Substitutions in a minibinder against Nannocystis TssD

The target was TssD, a type VI secretion system tube protein from Nannocystis.

Target sequence: MAENVYVKITANGKQLEGESTVKSKGREGLIECRQIHMGARTGIDRTGGKGTGSVLFDDFVLIKPIDKASALIYQALCQNETIEIEAKFFRPSQADGKTEHFYSIIGTGGRIISISQSTADGMDPNSANEEPCETISLKFEAINFSYPTASLEYGYSRSNSDW

Starting binder, 82 residues: DPPDIVHVFPYLNPKKVKLKIGEKKRARVKARLALSDATDEFVRIRARVKRLDGDRYKGKGRVRYKGKEKKFRQPISLSKDQ

All structures and outcomes here were predicted by a model, and none was measured experimentally.

Round 1 combined K60E and R73S, and the variant was level with the starting design by the score. The binder's Lys60 and Arg73, on neighbouring strands, had both lain against the target's Trp163, whereas neither replacement held a contact. Those interactions seemed dispensable here, and the starting design remained the incumbent.

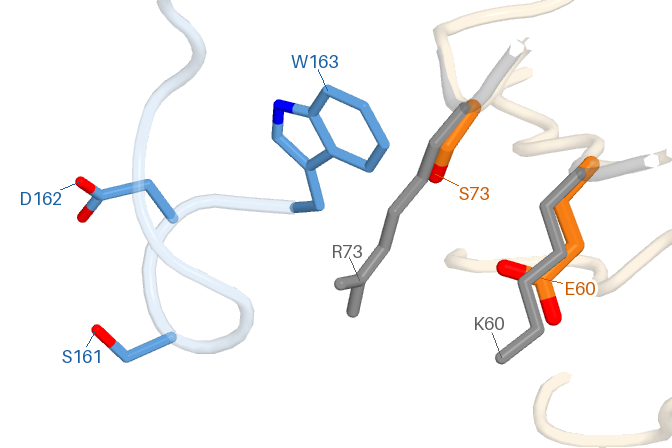
R73S and K60E near target Ser161, Asp162 and Trp163, with old side chains gray, new ones orange and target residues blue. Throughout, dashed lines are the polar contacts of just the one model drawn; the text follows the consensus of the predictions, so the two can differ.

Round 2 tried H7F with A38S, giving a far poorer predicted binder. His7, on the binder's first strand, had rested on target Ile106 and Asn144, while Ala38, on the third, had nestled against target Lys25, Phe90 and His101. The model could not place the variant reliably, so neither substitution could be singled out.

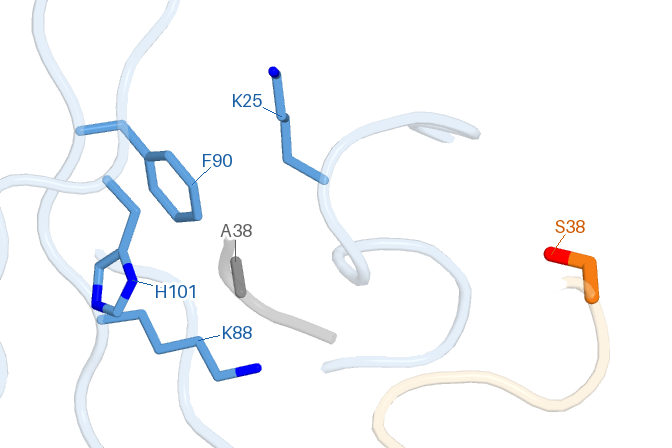
A38S, overlaid on the earlier pose, with target Lys25, Lys88, Phe90 and His101.

With F9V and K50P in round 3, the design was much less likely to bind, by the model, and had no dependable pose. Binder Phe9 had covered target Glu84, Glu86, Ile106 and Thr108, and Lys50 had touched target Trp163. Valine offers much less surface than phenylalanine, and proline disrupts a strand's backbone hydrogen bonding, so either could have been responsible.

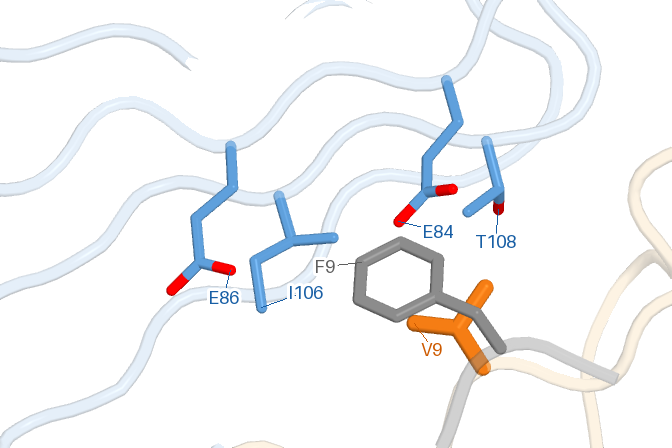
F9V with target Glu84, Glu86, Ile106 and Thr108.

Round 4, Y11F plus R48T, left predicted binding about unchanged. Removing the hydroxyl of binder Tyr11 cost a hydrogen bond to target Glu84, but the ring stayed on target Gly13. Thr48 settled against target Trp163, which the arginine had only grazed. The hydroxyl appeared unnecessary, and the incumbent stayed.

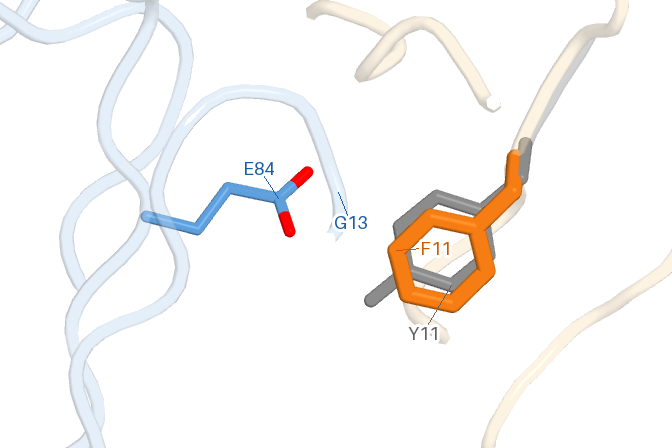
Y11F with target Gly13 and Glu84.

A38H and K58Y followed in round 5 and scored about even with the incumbent. The binder's His38 hydrogen-bonded to target Lys88 and the backbone of Lys25, but gave up alanine's contact with Phe90. Tyr58 bonded to target Ser157, replacing lysine's bonds to Ser159 and Ser161. These exchanges may have cancelled out, though position 38 evidently had room for a larger polar residue.

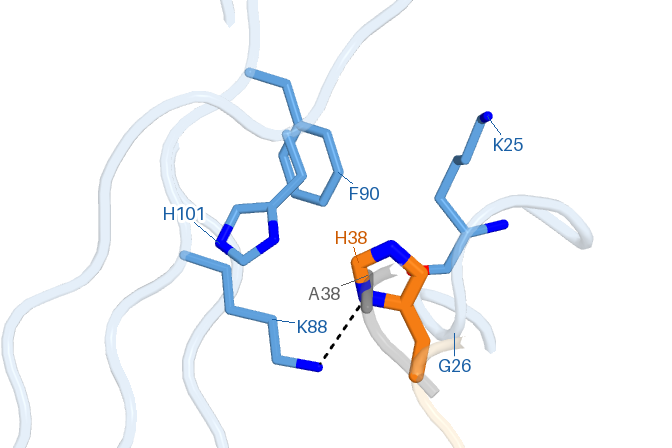
A38H with target Lys25, Gly26, Lys88, Phe90 and His101.

In round 6, H7Q with R56A was inferior by the score. Binder Gln7 kept target Ile106 but lost Asn144, and Ala56, on the fourth strand, could not replace arginine's salt bridge to target Glu141. Losing a flat ring and losing a charge pair were both plausible causes.

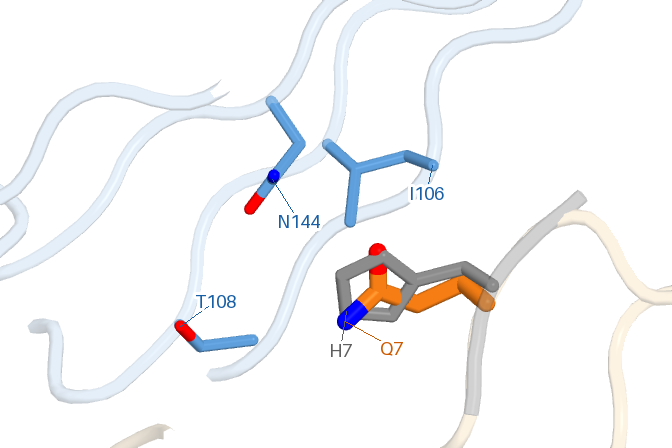
H7Q with target Ile106, Thr108 and Asn144.

Round 7 paired L35V with D37Y and produced a poorer predicted binder. Position 35 barely reached the target either way, while Tyr37, in the adjacent loop, spread over target Lys25, Glu100 and His101. Meanwhile, binder Arg32 switched its salt bridge from target Glu86 to Glu84, and Asp4 and Ser36 lost their hydrogen bonds to the target. The added surface may have come with a less favorable overall fit.

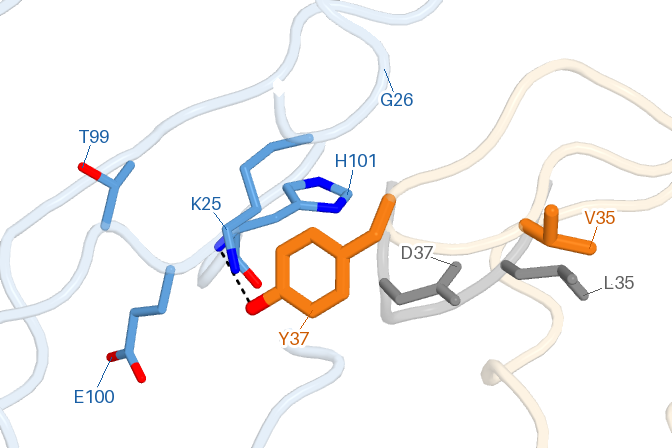
D37Y and L35V with target Lys25, Gly26, Thr99, Glu100 and His101.

Round 8 introduced K24S and A38D, making the design more likely to bind, by the model. The binder's Asp38 formed a salt bridge with target Lys88 and a hydrogen bond with His101 while staying against Lys25. Position 24 only brushed target Trp163 before and after. An acid suits a patch lined with lysines, so A38D was the likelier contributor, although it was not tested alone. Both substitutions were carried forward.

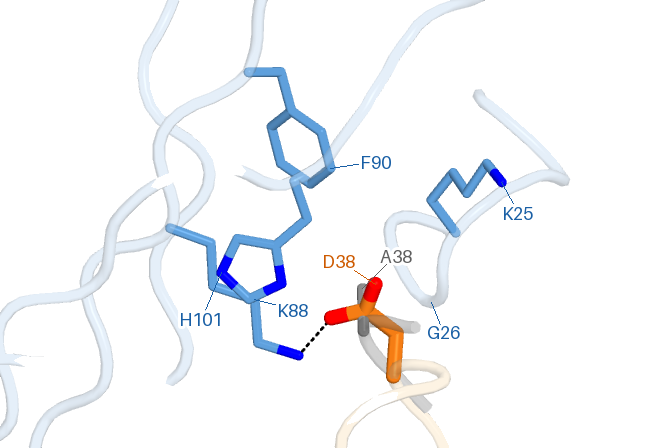
A38D with target Lys25, Gly26, Lys88, Phe90 and His101.

D4H, R56E and L78I, in round 9, made no real difference to the score. Binder loop positions 4 and 78 remained at the fringe of the interface. Reversing the charge at 56 broke the salt bridge to target Glu141 but created one to target Arg111. That alternative partner may explain why the reversal was tolerated. The incumbent was retained.

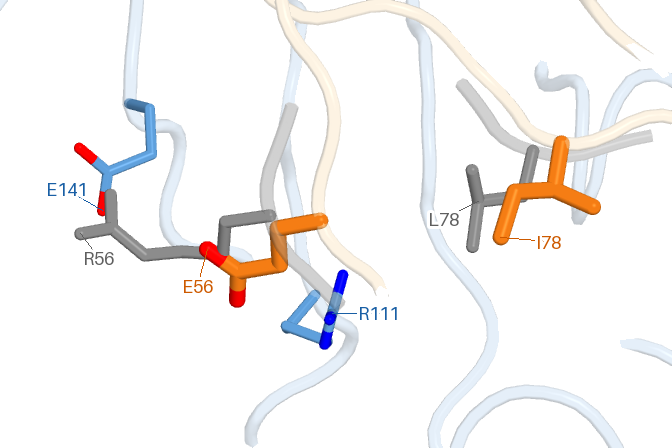
R56E and L78I, with target Arg111 and Glu141.

Round 10 brought together D4R, H7F and R73K, and the result was a better predicted binder. Where Asp4 had scarcely reached target Ser151, the longer Arg4 hydrogen-bonded to it and to the backbone of Pro148. Binder Phe7 added target Thr108 to its contacts with Ile106 and Asn144, consistent with a nonpolar ring suiting that surface. Lys73 preserved arginine's hold on target Trp163.

The credit could not be divided, and all three entered the incumbent. Since H7F was acceptable here, the drop in round 2 probably reflected A38S or that particular combination.

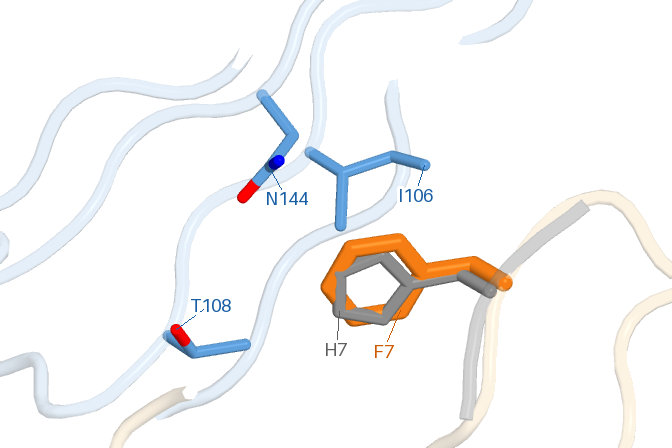
H7F with target Ile106, Thr108 and Asn144.

The round 11 variant, carrying R48M, K50H and Q74A, was neither more nor less likely to bind, by the model. Binder Met48 and His50 lay against target Trp163 as their predecessors had, and Ala74 lost only a glancing contact with target Thr108. The tryptophan seemed to accept varied neighbours without needing positive charge at 48 or 50. Nothing was carried forward.

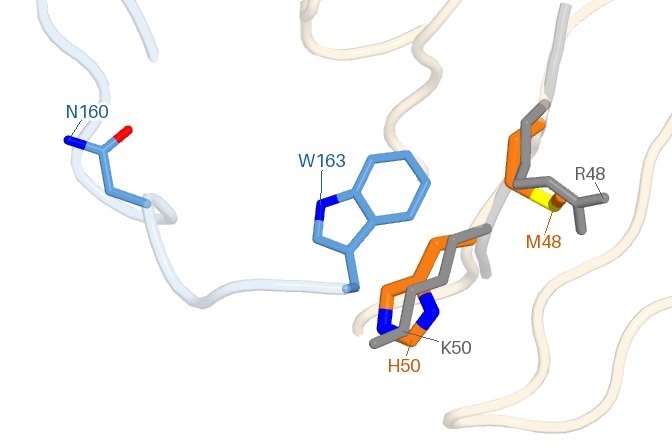
K50H and R48M with target Asn160 and Trp163.

Round 12 tested L52M and K58R, which together were superior by the score. Position 52 had no lasting target contact with either residue. Binder Lys58 had simply rested on target Trp163, but Arg58 also formed a salt bridge with Glu141 and hydrogen bonds to Ser157, Ser159 and the Trp163 backbone. Arginine's broad guanidinium group can engage several partners at once, which probably tied the target's C-terminal tail to the rest of the site. The pair became part of the incumbent, even though binder Tyr11 lost touch with target Glu84.

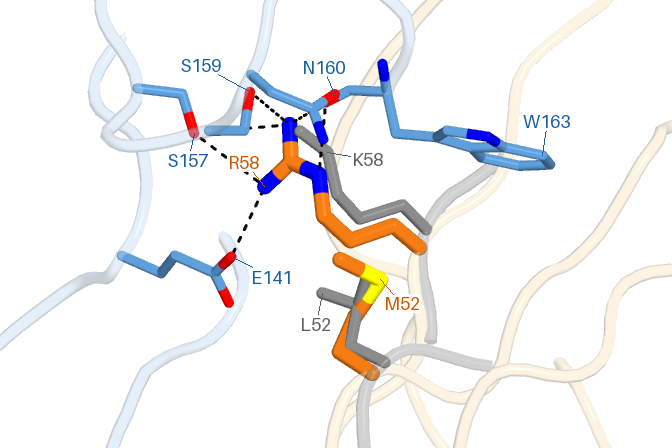
K58R and L52M, with target Glu141, Ser157, Ser159, Asn160 and Trp163.

F9N and K60Y made round 13's design far inferior by the score. Binder Asn9 hydrogen-bonded to target Glu84 but abandoned Glu86, Ile106 and Thr108. Tyr60 stayed on target Trp163 without lysine's bond to the Asp162 backbone, and binder Ser24 and Arg48 came away from the tryptophan. Position 60 had tolerated change in round 1, so the missing phenyl ring was the stronger suspect.

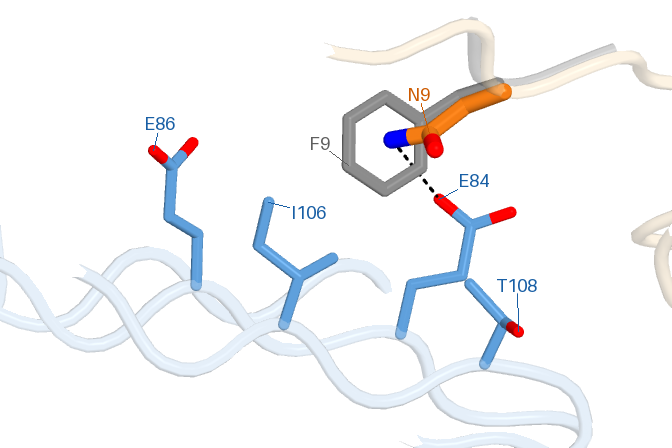
F9N with target Glu84, Glu86, Ile106 and Thr108.

Round 14 combined Y11T, K73F and S77K, leaving the design less likely to bind, by the model. Binder Lys77 upgraded serine's hydrogen bond with target Glu84 to a salt bridge, but Thr11 no longer reached target Gly13. Phe73 could not keep lysine's bond to the target's Ser161 backbone, and binder Arg58 lost part of its network. The new charge pair apparently did not offset those losses.

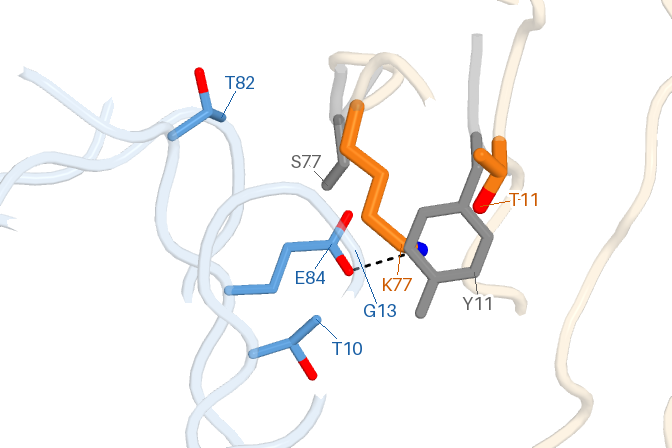
S77K and Y11T with target Thr10, Gly13, Thr82 and Glu84.

In round 15, K50L, D55Y and R56K yielded a much poorer predicted binder, with no trustworthy pose. In the incumbent, Lys50 had touched target Trp163, Arg56 had paired with target Glu141, and Asp55 had sat in a loop without steady contact. Those contacts did not explain so large a drop, especially as lysine preserved the charge at 56.

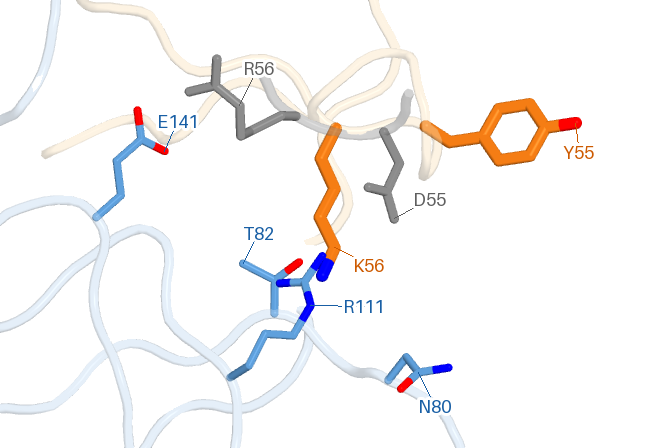
R56K and D55Y near target Asn80, Thr82, Arg111 and Glu141.

Round 16, F9M with D55E, came out inferior by the score. Binder Met9 touched only target Glu84, and position 55 still made no stable contact. Methionine is hydrophobic but flexible and narrow, so the result suggested that this site wanted the breadth of a ring, in keeping with the valine and asparagine variants.

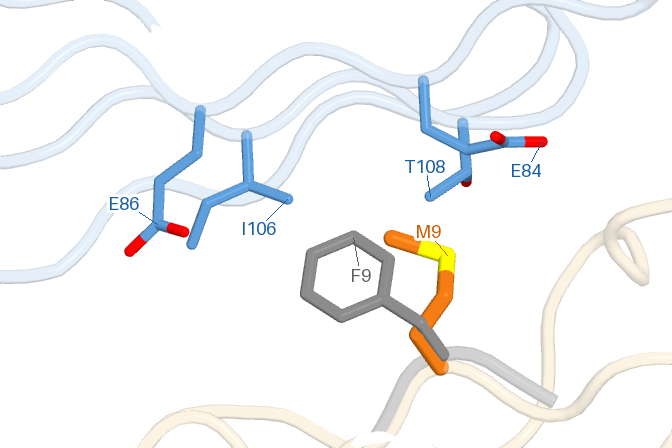
F9M with target Glu84, Glu86, Ile106 and Thr108.

F7Y, R56Q and K73A made up round 17 and gave a poorer predicted binder. Binder Tyr7 kept the ring's contacts and added a hydrogen bond to target Asn144. However, Gln56 lost the salt bridge to target Glu141, and Ala73 lost the bond to the target's Ser161 backbone. As in round 6, a neutral residue at 56 accompanied a decline, though it was never isolated.

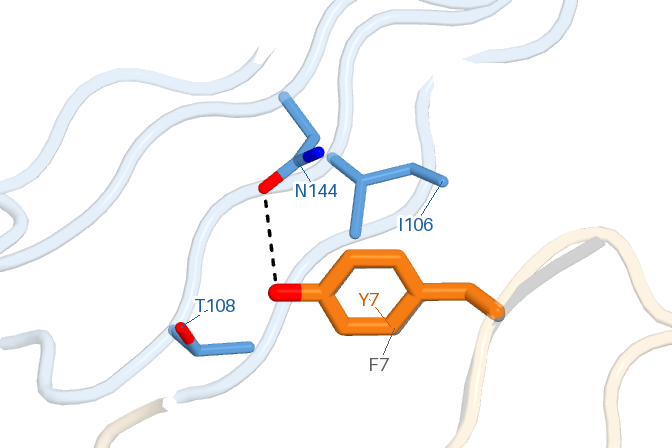
F7Y with target Ile106, Thr108 and Asn144.

The best design overall was the round 12 incumbent, carrying D4R, H7F, K24S, A38D, L52M, K58R and R73K. It was far more likely to bind than the starting design, by the model, and its interface was predicted with confidence.

Final sequence: DPPRIVFVFPYLNPKKVKLKIGESKRARVKARLALSDDTDEFVRIRARVKRMDGDRYRGKGRVRYKGKEKKFKQPISLSKDQ

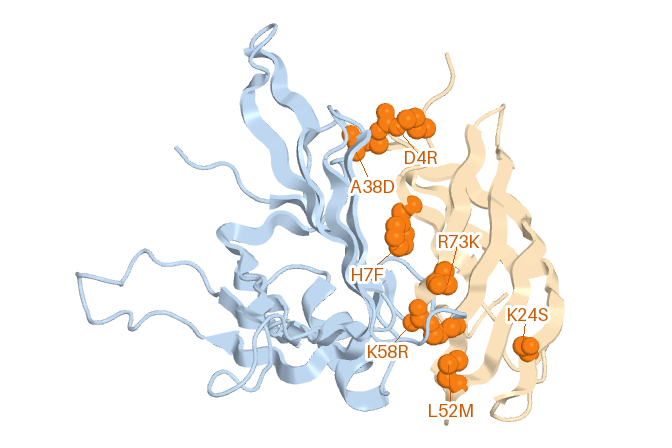
The final complex, with the target pale blue, the binder pale orange and the substituted side chains as orange spheres.

For this target, the predictions favored aromatic rings at binder positions 7 and 9, covering the surface around target Ile106 and Thr108, and probably another at 11 against Gly13. Around these, they favored matched charges: an acid at 38 for target Lys88, arginine at 58 for Glu141 and the tail serines, and a charged residue at 56. Arginine at 4 and lysine at 73 supplied hydrogen bonds to the target's backbone. Salt bridges from binder Arg32, Asp40 and Lys70 to target Glu86, Lys8 and Glu153, respectively, were also present, but those positions were never varied.

The binder side chains around target Trp163 were more forgiving, particularly at 48. The predictions argued against replacing Phe9 with a non-aromatic residue, neutralizing position 56, putting proline in the third strand, or adding contacts at the expense of established ones. Because substitutions always came in groups, each of these preferences remained an inference.